# Substitutions in a minibinder against a protein-tyrosine-phosphatase

The target is a protein-tyrosine-phosphatase from Agaricomycetes.

Target sequence: MEPHAIPRITGAELANIIKSDNNLPWQDYLVVDVRDSDWKGGNIKGSYNLPSLKFQAGVDSLISKTKDVPMVIFHCKFSQERGPVAAAIYDARRALQEADGYKKQQVYVLHGGFNTFATTYKNDPRLVENWNENVVIW

Starting minibinder sequence: SFPKAILLDFQADLAERANPENRRVIYELISALRSGRLTIGENFVKLLRFIEKQGMKADVEFMRDFVEAFGELFTPEEIEESRRLIEKIAQ

Predicted complex (target, then binder):
Amino acid sequence: MEPHAIPRITGAELANIIKSDNNLPWQDYLVVDVRDSDWKGGNIKGSYNLPSLKFQAGVDSLISKTKDVPMVIFHCKFSQERGPVAAAIYDARRALQEADGYKKQQVYVLHGGFNTFATTYKNDPRLVENWNENVVIW
Amino acid sequence: SFPKAILLDFQADLAERANPENRRVIYELISALRSGRLTIGENFVKLLRFIEKQGMKADVEFMRDFVEAFGELFTPEEIEESRRLIEKIAQ
């Protein structure tokens, strides 16, 4: 059995994308954060939270809203389970729904998830917003 | 499946924060879930029983939401036991 692997990008690659003056979320890229209650205490600037517990109900709407966005990056806390699975579901369902009018789109998983990204960038407000170490506890 | 991925992530996060003895038990639960030896409902109840017995801190909001979202994967007995345990853990 060989699953379709969604390619990964690094935090540094994503940081460069976000910091580019010409890149706008929902137009040039979108970061989809599938964390649930563990979303609290900080997020990647410009990211959209579609909690994994609600992902199946929300994925078709997400595909519609992102049909013209050339790059979509999924992550969870660690990008070990929820992020990769969400990306795979999104990619497969998009391919089925957009076969005739499909624009080329790159789907990625953020390597290391929010945890790794925040370790590097928590003090950069261009990259991380709503940072609060005390809330992350629960 | 996506419910399995969600539960595995929850267990991995719990294991990261656990002492070594508790981590070993959580890894056995992770293994049982990955292998299919336990269903999602069976695994969740066993996990909750362990959290409650050990007095571990855990994300109560997540646990409630998981049961609500995926209750069709549980037996009625597993739902009742999960809700009872979640409320004990929340105390």

All structures and effects on binding described here are computed predictions, not laboratory measurements.

## Phe2 to Thr

Phe2, in the binder's first helix, rests against the target's Ser52, Phe55, Gln56, Arg82, Val85, Ala86 and Ile89. What does changing Phe2 to Thr do to binding?

It impairs predicted binding, so Phe2 stays. Threonine only grazes the target's Val85 and Ile89, and is probably too short and polar to cover this largely hydrophobic patch.

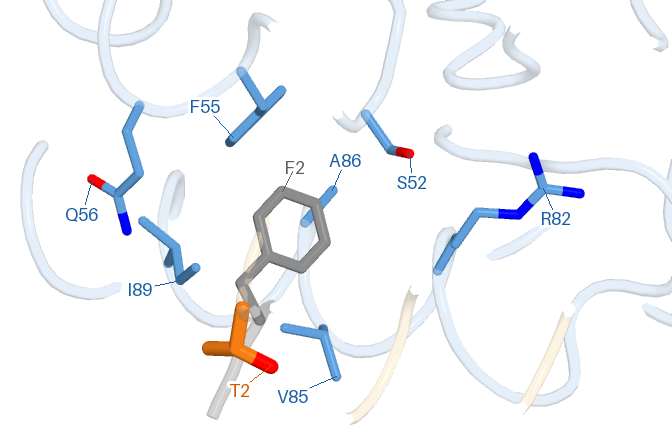
Phe2 to Thr, with the old side chain in gray, the new one in orange, and target residues including Phe55, Val85 and Ile89 in blue. The close-ups each come from a single predicted structure, whose polar contacts are dashed; some don't hold up in repeat predictions, and the text doesn't count them.

## Asp13 to Gln

Further along that helix, Asp13 lies against the target's Lys77 and Phe78 and forms a salt bridge with the lysine. Does Asp13 to Gln make a poorer binder than the best design so far?

No, the two are predicted to be about equivalent, and Asp13 is retained. Glutamine touches the same target residues and hydrogen-bonds to Asp38 as well. That bond may offset the loss of the salt bridge and of a hydrogen bond from the binder's Asp9 to the target's Glu81 backbone.

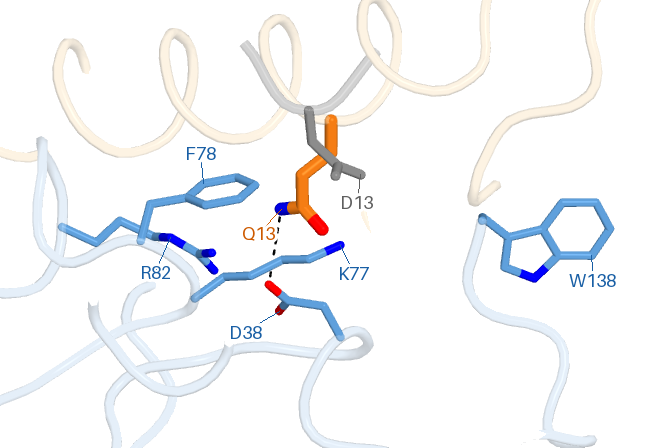
Asp13 to Gln, with target residues including Asp38, Lys77 and Phe78.

## Ala5 to Arg

Ala5, also in the first helix, touches the target's Glu81 and Val85. Should we worry that Ala5 to Arg might wreck binding?

No, it seems to leave predicted binding alone, and it is not carried forward. Arginine still touches Val85 and forms a salt bridge with Glu81, but the binder's Asp9 again loses its hydrogen bond to the Glu81 backbone. Gain and loss may roughly cancel.

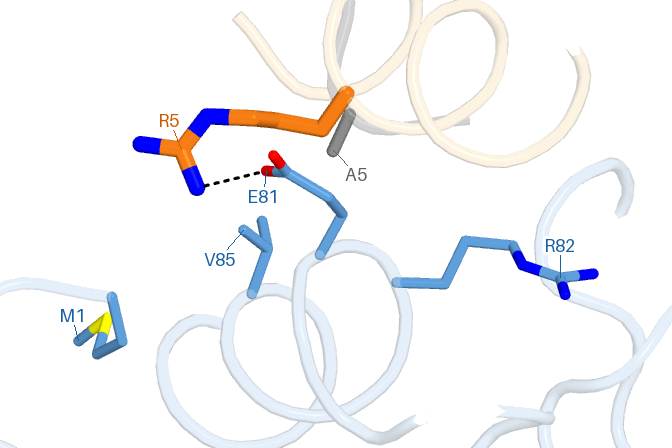
Ala5 to Arg, with target residues including Glu81, Arg82 and Val85.

## Ile6 to Leu

The neighboring Ile6 nestles against the target's Ser52, Leu53 and Arg82. Does Ile6 to Leu give a weaker or a stronger partner?

A far weaker one, according to the prediction, so Ile6 stays. The variant has no reliable modelled placement, and therefore no contacts that could explain the result. Since the two side chains are equal in size but branch differently, this spot may be sensitive to shape.

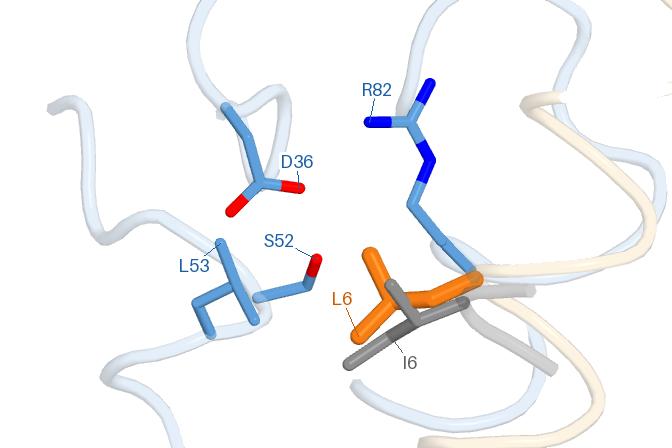
Ile6 to Leu, with the target's Asp36, Ser52, Leu53 and Arg82.

## Asp65 to Asn

In the binder's fourth helix, Asp65 leans on the target's Leu53. Does Asp65 to Asn affect binding?

It doesn't appear to in the prediction, and the design keeps Asp65. Asparagine, similar in size but uncharged, only brushes Leu53. This suggests that neither the charge nor close contact here contributes much.

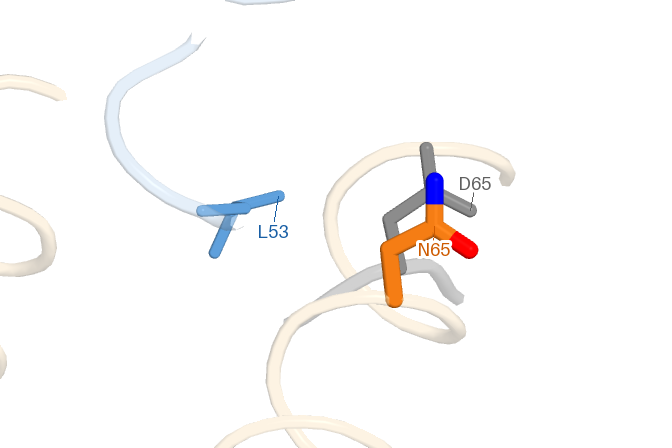
Asp65 to Asn, beside the target's Leu53.

## Asp13 to Phe

Back in the first helix, Asp13 still pairs with the target's Lys77 and touches Phe78. What does Asp13 to Phe mean for binding?

It greatly impairs predicted binding and is set aside. No trustworthy arrangement of the complex emerges. Glutamine gives up the same salt bridge at no clear cost, so the likelier trouble is a bulky ring that cannot hydrogen-bond with its polar neighbors.

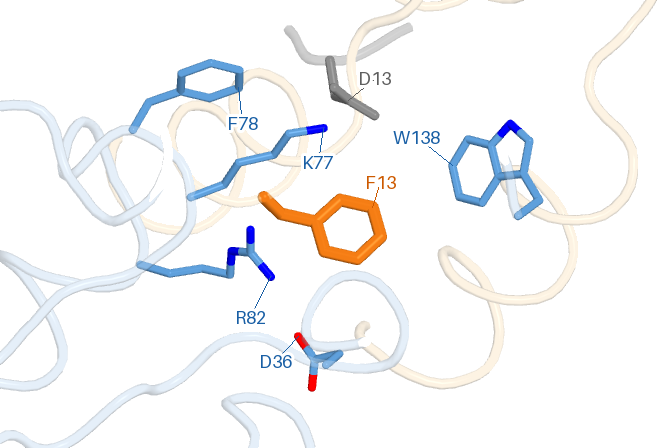
Asp13 to Phe, superimposed on the earlier design's pose, with target residues including Lys77, Phe78 and Arg82.

## Asp65 to Trp

Consider again the fourth helix, where Asp65 meets the target's Leu53. Is the Asp65 to Trp variant a poorer binder than the best design so far?

Yes, it is predicted to be much poorer, and Asp65 remains. The variant cannot be placed on the target with any certainty. Given that asparagine is tolerated, tryptophan may simply be too large for this position.

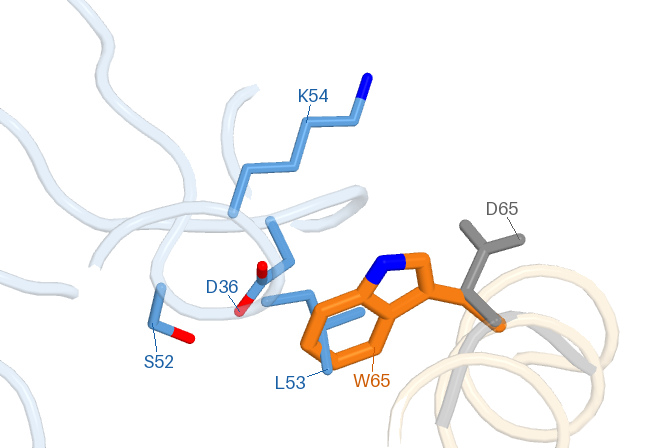
Asp65 to Trp, superimposed on the earlier design's pose, with the target's Asp36, Ser52, Leu53 and Lys54.

## Phe2 to Leu

In the first helix, Phe2 covers the target's hydrophobic Phe55, Val85, Ala86 and Ile89, along with Ser52, Gln56 and Arg82. Is there reason to fear for binding if we change Phe2 to Leu?

No, this substitution is expected to enhance it, and the variant becomes the best design so far. Leucine touches only Phe55, Gln56, Val85 and Ile89, and the binder's Asp13 no longer presses against the target's Lys77. A smaller footprint can evidently do better, perhaps because leucine covers the hydrophobic center more comfortably than a rigid ring.

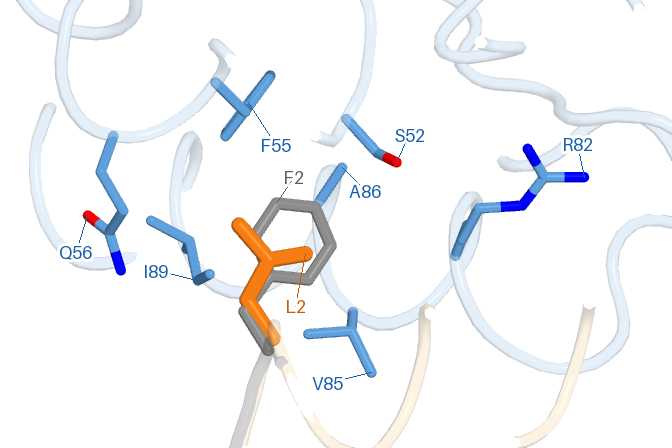
Phe2 to Leu, with target residues including Phe55, Gln56, Val85 and Ile89.

## Tyr27 to Phe

Tyr27, in the binder's second helix, makes no lasting contact with the target. With Leu2 in place, does Tyr27 to Phe make a weaker or a stronger partner?

Apparently neither, as modelled, so Tyr27 is kept. Phenylalanine also has no consistent contact, which probably explains why removing the hydroxyl matters so little.

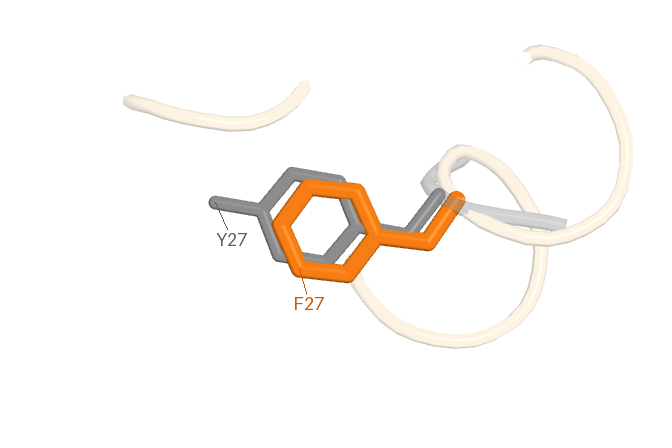
Tyr27 to Phe, with no target residue near enough to be drawn.

## Leu2 to Gln

The binder's Leu2 now sits against the target's Phe55, Gln56, Val85 and Ile89. Does Leu2 to Gln make a difference to binding?

It seems to: predicted binding weakens, and Leu2 stays. Glutamine still reaches Phe55, Val85 and Ile89, though not Gln56. Reaching the patch is apparently not enough, since a polar amide is likely a poor match for these nonpolar side chains.

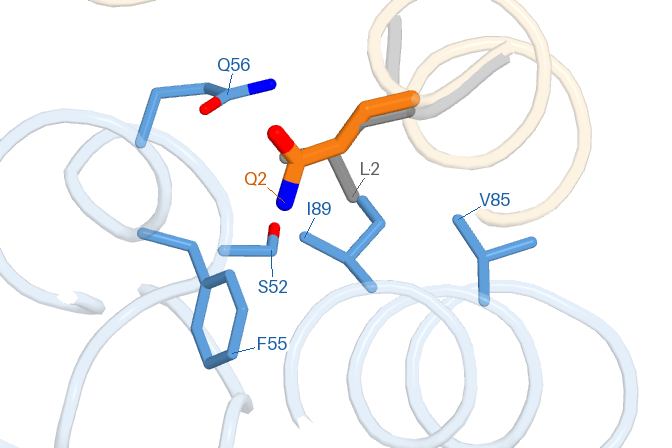
Leu2 to Gln, with target residues including Phe55, Gln56, Val85 and Ile89.

## Glu16 to Arg

Late in the binder's first helix, Glu16 only skims the target's Phe78. What does Glu16 to Arg do to binding?

It improves predicted binding, and Arg16 joins Leu2 in the best design so far. Arginine lies against Phe78 and hydrogen-bonds to the backbone of the target's Trp138. The binder's Asp13 regains close contact with the target's Lys77, while the binder's Arg17 and Asp59 lose theirs with Trp138. The new interactions presumably outweigh both those losses and the cost of bringing a positive charge near Lys77.

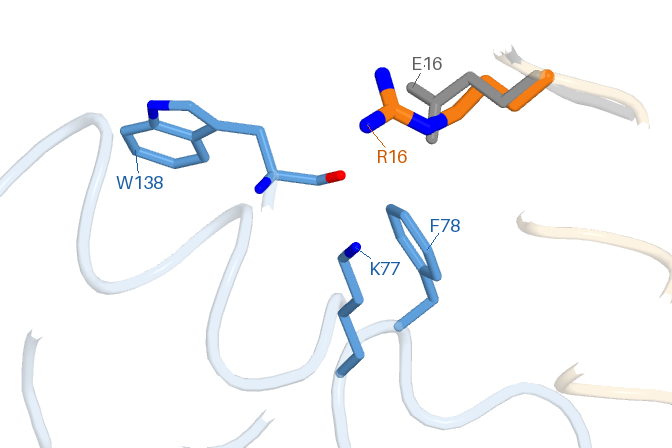
Glu16 to Arg, with the target's Lys77, Phe78 and Trp138.

## Phe70 to Leu

Phe70, in the binder's fourth helix, touches the target's Leu53. Does Phe70 to Leu leave us with a poorer binder?

No, it is predicted to be a better one, and Leu70 is carried forward with Leu2 and Arg16. Leucine keeps the contact with Leu53, which the binder's Ala69 now reaches too, and the binder's Asp13 settles against the target's Phe78. The smaller side chain may let the fourth helix fit more snugly.

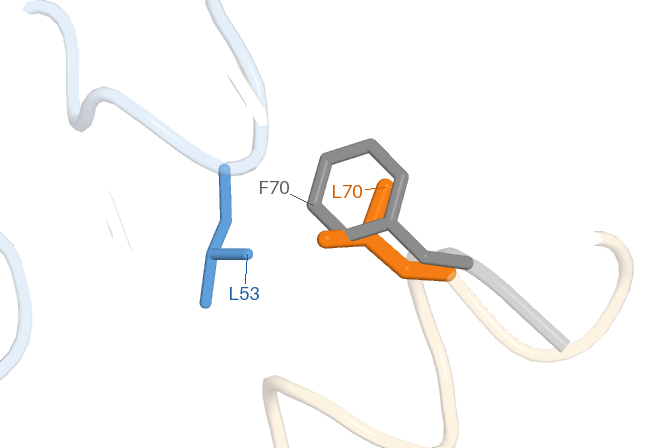
Phe70 to Leu, beside the target's Leu53.

## Arg16 to Phe

In the first helix, Arg16 rests on the target's Phe78, bonds to the Trp138 backbone and sits near the like-charged Lys77. Should Arg16 to Phe worry us?

Yes, binding is predicted to worsen, so Arg16 stays. Phenylalanine finds no stable contact with the target and cannot donate the hydrogen bond. The binder's Arg17 is no longer close to Lys77 either, but any relief from repulsion seems too small to compensate.

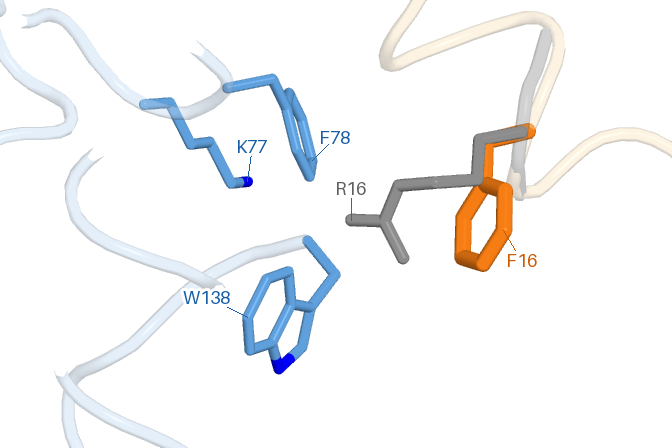
Arg16 to Phe, with the target's Lys77, Phe78 and Trp138.

## Asp59 to Gly

From a loop of the binder, Asp59 hydrogen-bonds to the target's Ser37. Is the Asp59 to Gly variant a weaker or a stronger partner?

Much weaker, the prediction indicates, and the substitution is dropped. Its position on the target is too uncertain for contacts to be read. Glycine has no side chain to offer Ser37 and may also make the loop too flexible.

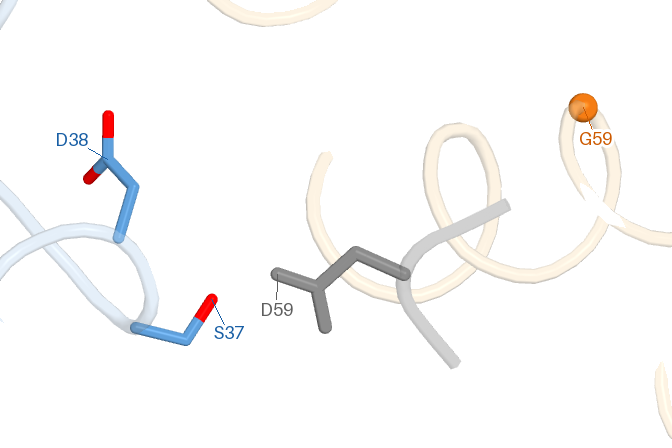
Asp59 to Gly, superimposed on the earlier design's pose, with the target's Ser37 and Asp38.

## Asp9 to Ile

Midway along the binder's first helix, Asp9 sits against the target's Glu81 and Arg82, hydrogen-bonds to their backbone and forms a salt bridge with Arg82. Does Asp9 to Ile alter binding?

It seems to: computed binding weakens sharply, and Asp9 is retained. No dependable bound structure results. Isoleucine's side chain can neither accept hydrogen bonds nor pair with a charge, so the substitution probably removes a polar anchor.

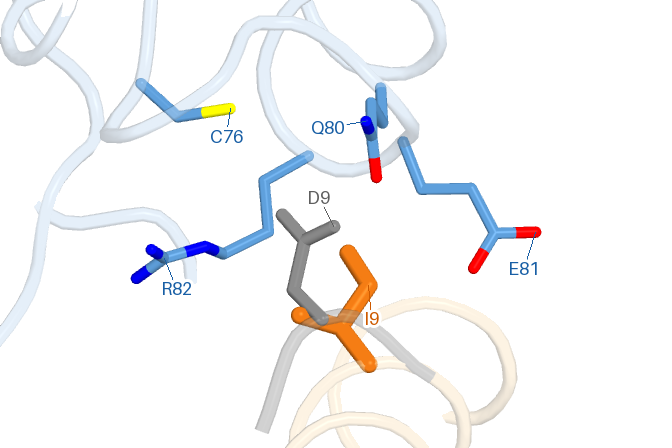
Asp9 to Ile, with the target's Cys76, Gln80, Glu81 and Arg82.

## Asp59 to Leu

Return to the binder's loop, where Asp59 bonds to the target's Ser37. What is the effect of Asp59 to Leu on binding?

It impairs predicted binding, so Asp59 stays. Leucine gives up Ser37 and touches the target's Trp138. The binder's Phe10 and Phe62 also meet that tryptophan and Asp13 hydrogen-bonds to it, while Arg16 loses its bond to the Trp138 backbone. These added contacts apparently cannot replace the lost hydrogen bonds. The setback is smaller than with glycine, possibly because leucine keeps the loop more restrained.

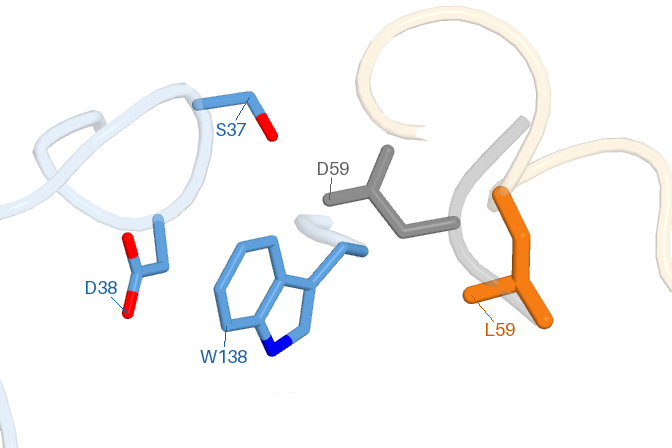
Asp59 to Leu, with the target's Ser37, Asp38 and Trp138.

## Phe2 to Leu, Glu16 to Arg and Phe70 to Leu together

The best design overall carries these three substitutions. It is predicted to bind far better than the starting design, and its interface is modelled with confidence.

Final sequence: SLPKAILLDFQADLARRANPENRRVIYELISALRSGRLTIGENFVKLLRFIEKQGMKADVEFMRDFVEALGELFTPEEIEESRRLIEKIAQ

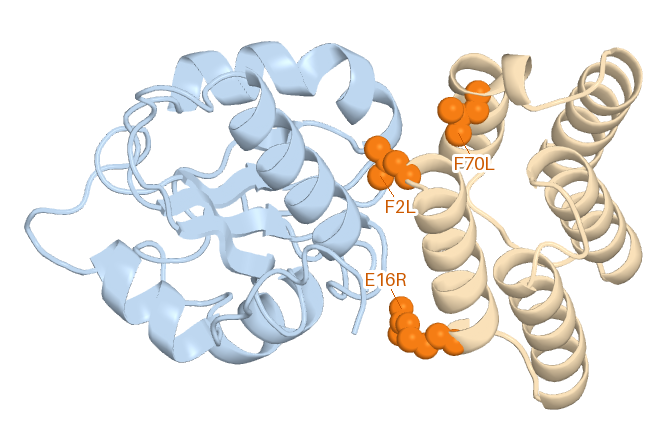
The whole final complex, with the target in pale blue, the binder in pale orange and the side chains that differ from the start as orange spheres.

## What does this target want from a binder?

The predictions favor an interface carried mainly by the binder's first helix. At position 2 they prefer a medium-sized hydrophobic side chain against the target's Phe55, Val85 and Ile89: leucine beats phenylalanine, while threonine and glutamine fall short. At position 6 they favor isoleucine, for which even leucine is a poor replacement.

Further along, they favor polar groups. The binder's Asp9 engages the target's Glu81 and Arg82, position 13 accepts aspartate or glutamine beside the target's Lys77, and arginine at position 16 reaches the target's Phe78 and Trp138 backbone. Beyond that helix, they favor aspartate at binder position 59, bonded to the target's Ser37, and leucine at position 70, against the target's Leu53.

The predictions argue against trading the binder's hydrogen-bonding or charge-paired residues at positions 9, 13, 16 and 59 for hydrophobic ones. They also disfavor glycine at position 59 and tryptophan's bulk at position 65, where a small polar side chain serves.